Client: What is the target?

Consultant: A DUF1918 domain-containing protein from a Microthrixaceae bacterium.

Client: Here is its sequence: MASESAPSTFKAHQKVVAAVDLPDVPAGTRGKVMMRTGFSWIRYRVRFDNGVEVPWLDDRHLVAVGEYEAPAEEAGEPTGAGA

And the starting nanobody: QVQLQESGGGLVQAGGSLRLSCAASGTSVRENEVGWYRQAPGKERELVAGIDKNANIYYADSVKGRFTISRDNAKNTVYLQMNSLKPEDTAVYYCAVNERSYGPYYPGYEYWGQGTQVTVSS

This is the structural model for those sequences.
Amino acid sequence: MASESAPSTFKAHQKVVAAVDLPDVPAGTRGKVMMRTGFSWIRYRVRFDNGVEVPWLDDRHLVAVGEYEAPAEEAGEPTGAGA
Amino acid sequence: QVQLQESGGGLVQAGGSLRLSCAASGTSVRENEVGWYRQAPGKERELVAGIDKNANIYYADSVKGRFTISRDNAKNTVYLQMNSLKPEDTAVYYCAVNERSYGPYYPGYEYWGQGTQVTVSS
Repeated sequence: MASESAPSTFKAHQKVVAAVDLPDVPAGTRGKVMMRTGFSWIRYRVRFDNGVEVPWLDDRHLVAVGEYEAPAEEAGEPTGAGA
Repeated sequence: QVQLQESGGGLVQAGGSLRLSCAASGTSVRENEVGWYRQAPGKERELVAGIDKNANIYYADSVKGRFTISRDNAKNTVYLQMNSLKPEDTAVYYCAVNERSYGPYYPGYEYWGQGTQVTVSS
């Protein structure tokens, strides 16, 4: 099998997006992979554009820039007040 | 509360052997990725051997054929058998347990021991 086997494998310094809400990082927040590590569980440290750095993320938490799709209700929660 | 206690380090002549142990409590060596890392003065910490929950094993090229990682799930302990030791193996050796989160909304976590010194004299 040639090298790159999974579409969710990211390189150091690659631009990524939080695919889900993480602590202090809303889904859709852009960031950059600062480090990639692991031998069987590949995992990342990411610095997000909101200033939060989160270690030990993996392909469940991240997507490549340009592959993120916000939920059909848009990225934020609708306000229910008065409408 | 997670605790990792390394033991088995010491001073040994080149060509000798040592067995390191990492006894874990508060986390599972069976269910997580466990690695032995080393750090020599002036160098970055490097992974030298690892074992995951599916018993997939990794060795760095510099230690293949000389080091063997194993675990005893009943004792919640991981071992590193180090044979044919060389002066360049001199370092502080650390074990780490890397816990993947159960769901996608939280990052994983890593736990480290305090390290055990291995010194190989010529």

Where is the site?

Consultant: It spans target loops around V20, F39 and R60, and strands carrying R43 and W56. The binder's CDR3 covers most of it. Numbering runs sequentially along each chain, not by an antibody scheme. Every structure and binding outcome here is computed, not measured.

Client: What do the binder swaps G103S and P104R do?

Consultant: This mutant is expected to be a stronger binder and becomes the incumbent. R104 keeps the backbone hydrogen bond to target H61 and adds packing against target V20 and R60, while S103 stays peripheral. Arginine's long side chain may supply the gain, though neither swap is isolated.

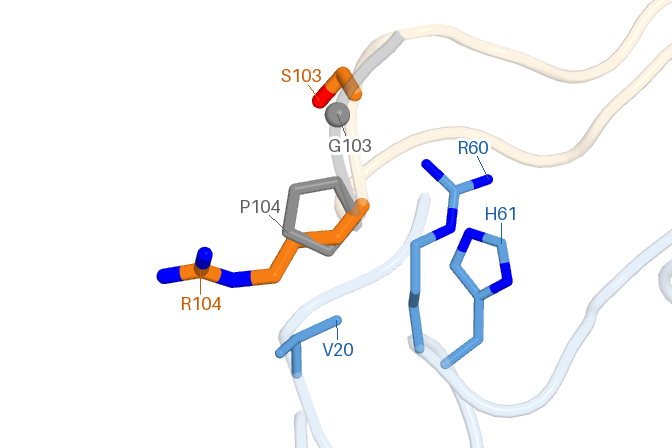
P104R and G103S near target V20, R60 and H61, with old side chains gray, new ones orange and target residues blue. Only one of the repeated predictions is pictured each time, with dashes for its possible hydrogen bonds; a bond that most other predictions lack is treated as absent in the text.

Client: Next, R100H with S101Q?

Consultant: A weaker binder is expected. H100 still rests on target W41 and hydrogen-bonds to target R60, but the salt bridge to target D58 goes, as do binder E33's hydrogen bonds. Those losses may outweigh the new bonds to R60. Q101 keeps the existing backbone bond.

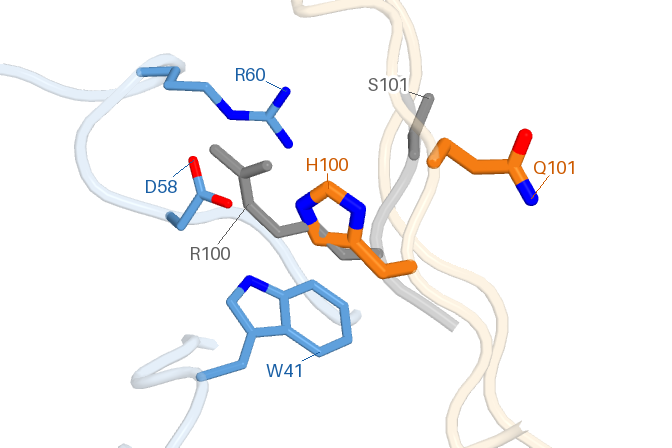
R100H and S101Q beside target W41, D58 and R60.

Client: And E33N with R100P?

Consultant: Expect a weaker binder. Binder E33 packs against target F39, hydrogen-bonds to S40 and W41, and pairs with R43; the shorter, neutral asparagine only grazes that loop. P100 keeps target W41 but cannot pair with D58. Losing these salt bridges plausibly hurts.

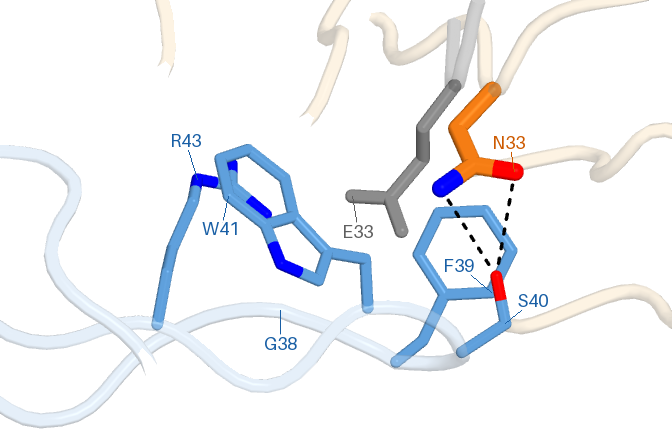
E33N with target F39, S40, W41 and R43.

Client: What about Y58W and S103L?

Consultant: The mutant is expected to be a much weaker binder. Binder W58 lies against target F39 as the tyrosine does, and L103 remains at the margin. The contacts don't explain the drop.

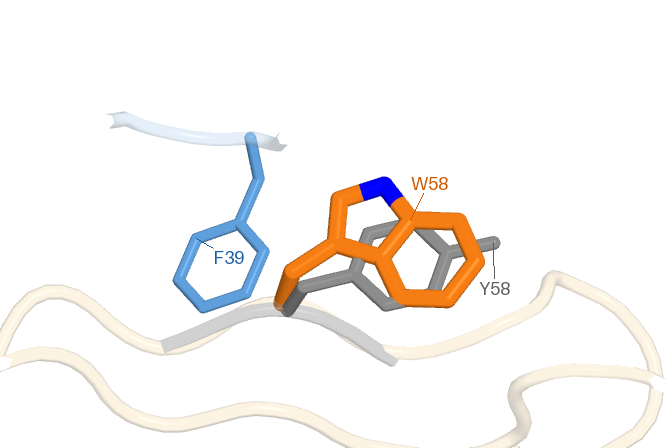
Y58W at target F39, with the old binder laid onto the new pose.

Client: Y102E and S103E?

Consultant: These are expected to make a weaker binder. Acids might seem suited to target R60, but both positions only skim it before and after, forming no salt bridge. The cause is unclear.

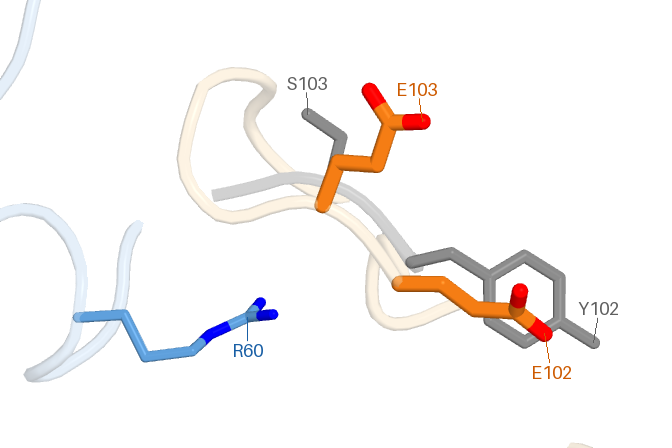
S103E and Y102E near target R60.

Client: How does Y102N with P107L fare?

Consultant: It is expected to be a weaker binder. L107 keeps target P23 but trades V54 for L57 and H61. Binder Y106 leaves P23, and binder G108 loses its backbone bond to target W56, so proline may hold the loop in register. N102 stays marginal.

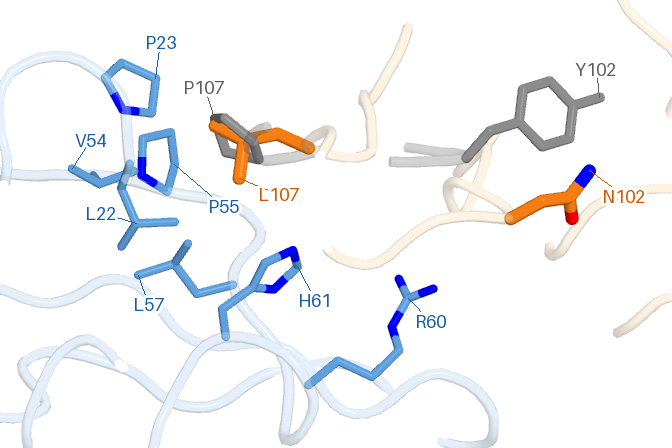
P107L and Y102N with target P23, V54, L57, R60 and H61.

Client: Suppose the swaps are R104P and Y105G.

Consultant: Then a weaker binder is expected. Both positions stop packing against target V20, and the backbone bond from 104 to target H61 disappears. Binder Y106 also leaves target P23. Covering this nonpolar patch probably takes substantial side chains.

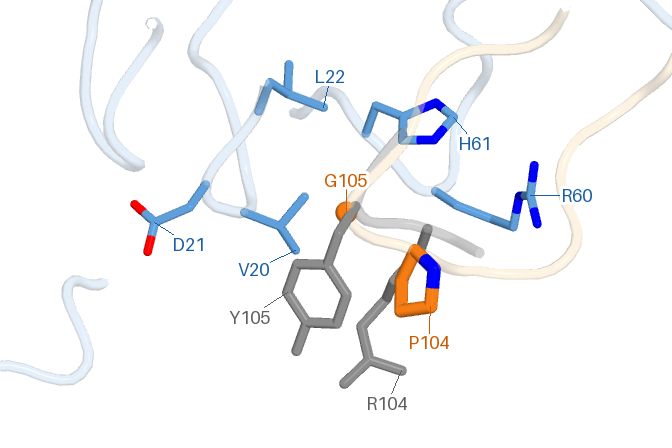
R104P and Y105G near target V20, D21, L22 and H61.

Client: S101G with R104Q?

Consultant: That pair is expected to give a weaker binder. Q104 retains target V20 but loses R60 and the bond to H61, while G101 gives up the backbone bond to R60. Glycine's flexibility may loosen this stretch.

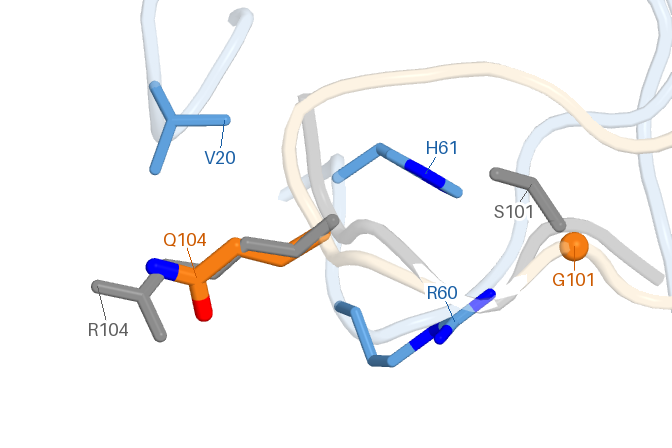
R104Q and S101G with target V20, R60 and H61.

Client: And S101Y with Y105G?

Consultant: A far weaker binder is expected, with no reliable placement on the target. In the incumbent, S101 bonds to target R60 and Y105 covers target V20. Disturbing either could be responsible.

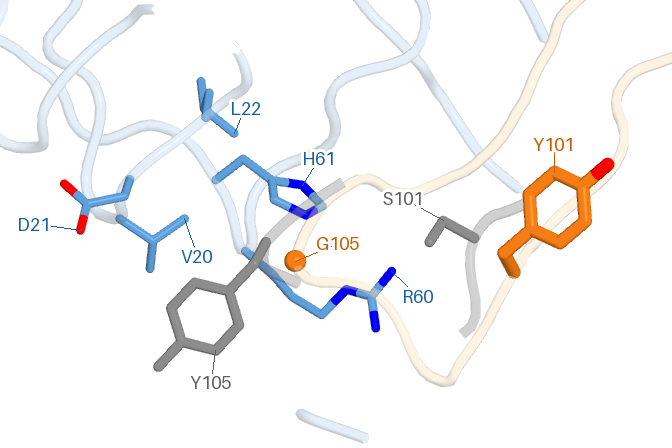
Y105G and S101Y near target V20, R60 and H61.

Client: What happens with Y105M and G108R?

Consultant: This one is expected to be a much weaker binder, and its position is uncertain too. G108 lies backbone to backbone with target W56, where arginine may be too large. Replacing the ring against target V20 could also contribute.

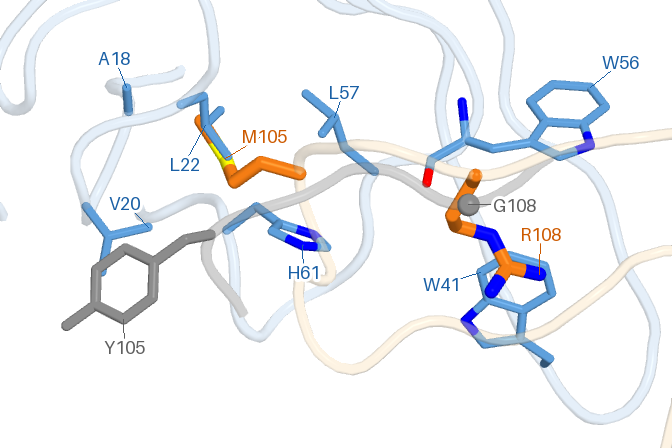
Y105M and G108R laid onto the earlier design's pose, with target V20, W41, W56 and H61.

Client: Y106S and E110D?

Consultant: Expected binding is about unchanged, so the incumbent stays. S106 loses packing against target P23 but keeps the backbone bond to H61. D110 stays on target W56, adding a hydrogen bond there and a salt bridge to R43. Gains and losses may cancel.

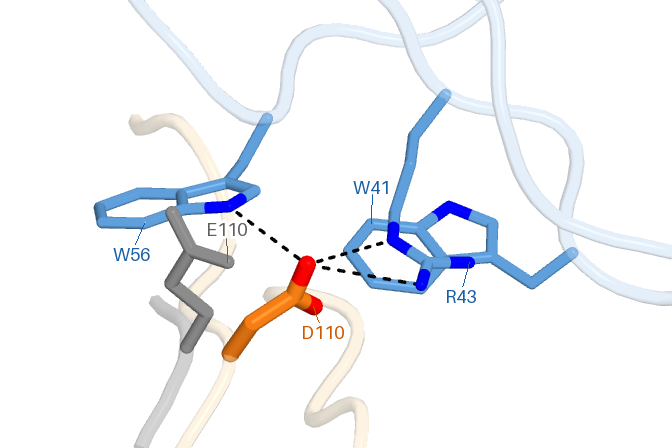
E110D with target W41, R43 and W56.

Client: How about S101Y with Y109I?

Consultant: Expect a far weaker binder, without a dependable pose. Binder Y109 only brushes target W56 in the incumbent. Both mutants carrying S101Y lose their placement, suggesting that a ring fits poorly beside target R60, though it never appears alone.

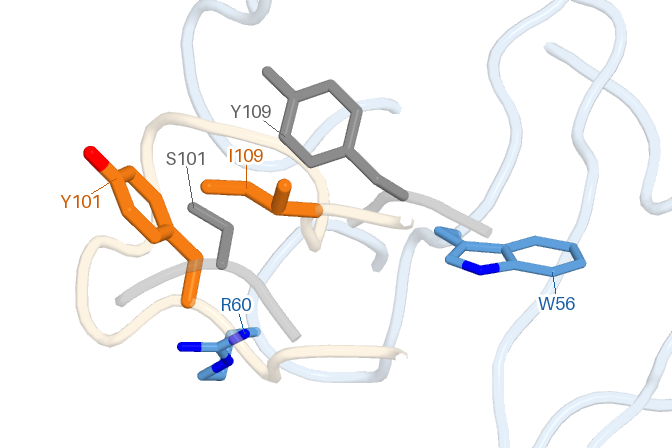
S101Y and Y109I near target W56 and R60.

Client: Y106R and G108N?

Consultant: The mutant is expected to be a much stronger binder and takes over as incumbent. N108 keeps glycine's backbone pairing with target W56, packs against W41 and W56, and hydrogen-bonds to D58, R60 and the W56 backbone. A compact amide can both donate and accept, which suits these mixed partners. R106 leaves target P23 but keeps the H61 bond, and binder P107 gains target L57. N108 looks like the main contributor, but it isn't isolated.

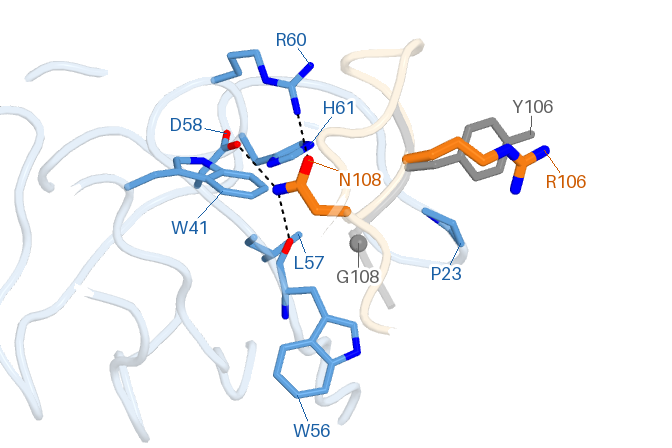
G108N and Y106R with target P23, W41, W56, D58, R60 and H61.

Client: From there, Y105L and N108G?

Consultant: A much weaker binder is expected. L105 still covers target V20, but G108 scarcely reaches W56 and loses the whole hydrogen-bond network. Binder L47 also leaves target F39. This supports a central role for the asparagine.

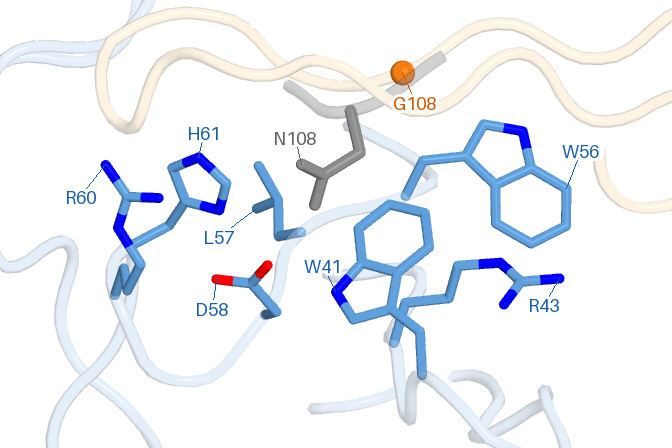
N108G with target W41, W56, D58 and R60.

Client: What of S101N with N108D?

Consultant: It is expected to be a far weaker binder, with no trustworthy pose. Aspartate lacks asparagine's side-chain donor and would put a negative charge beside target D58. That is a plausible cause, though N101 might also disturb the bond to target R60.

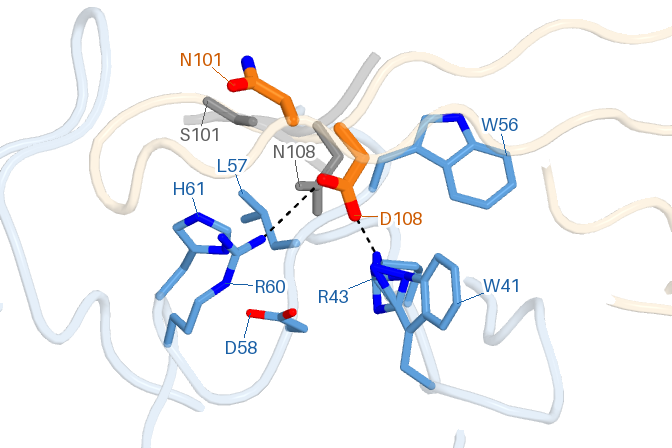
N108D and S101N near target W41, W56, D58 and R60.

Client: S103T and E110D?

Consultant: Together they are expected to make a much weaker binder. T103 remains peripheral, and D110 keeps target W56 while adding a salt bridge to R43. The contacts offer no explanation, so an extra salt bridge guarantees nothing.

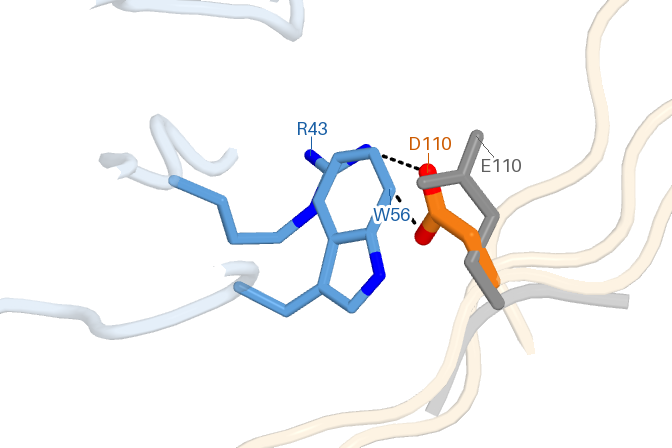
E110D beside target R43 and W56.

Client: And N98A with S101D?

Consultant: The mutant is expected to bind about as well as the incumbent, which stays. A98 loses the hydrogen bond to target R43 but packs against R43 and W41. D101 preserves the backbone bond to target R60, and binder E33 gains hydrogen bonds to the target's F39 loop, perhaps compensating.

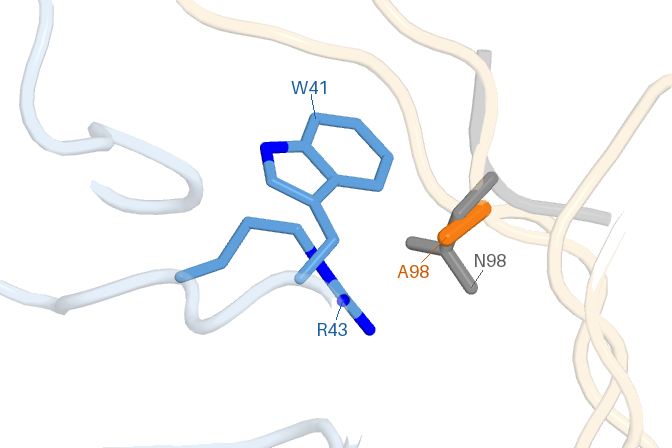
N98A with target W41 and R43.

Client: Which design is best overall?

Consultant: The one carrying G103S, P104R, Y106R and G108N. It is expected to be a much stronger binder than the start, with a confidently modelled interface.

Its sequence is: QVQLQESGGGLVQAGGSLRLSCAASGTSVRENEVGWYRQAPGKERELVAGIDKNANIYYADSVKGRFTISRDNAKNTVYLQMNSLKPEDTAVYYCAVNERSYSRYRPNYEYWGQGTQVTVSS

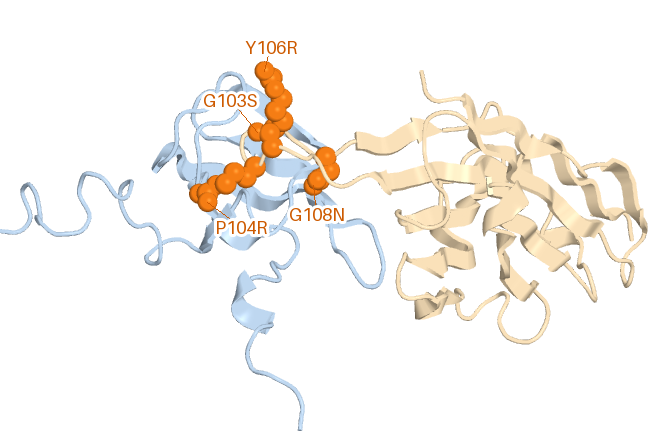
The final complex, target pale blue and binder pale orange, with side chains that differ from the start as orange spheres.

Client: So what does this target want?

Consultant: The predictions favor a compact, neutral amide at binder 108, nestled against target W41 and W56 and bonding to D58 and R60. They favor proline at 107 over target P23, V54 and L57, and substantial side chains, R104 and Y105, over target V20. Binder backbone at 101, 104 and 106 should keep its bonds to target R60 and H61.

Elsewhere they favor binder E33 paired with target R43, R100 against target W41, and L47, D52 and Y58 around target F39. Positions 98 and 106 appear more forgiving.

They disfavor mutants with glycine, arginine or aspartate at 108, tyrosine at 101, glycine at 105, or acids at both 102 and 103. Since the swaps all come in pairs, each single-position preference remains an inference.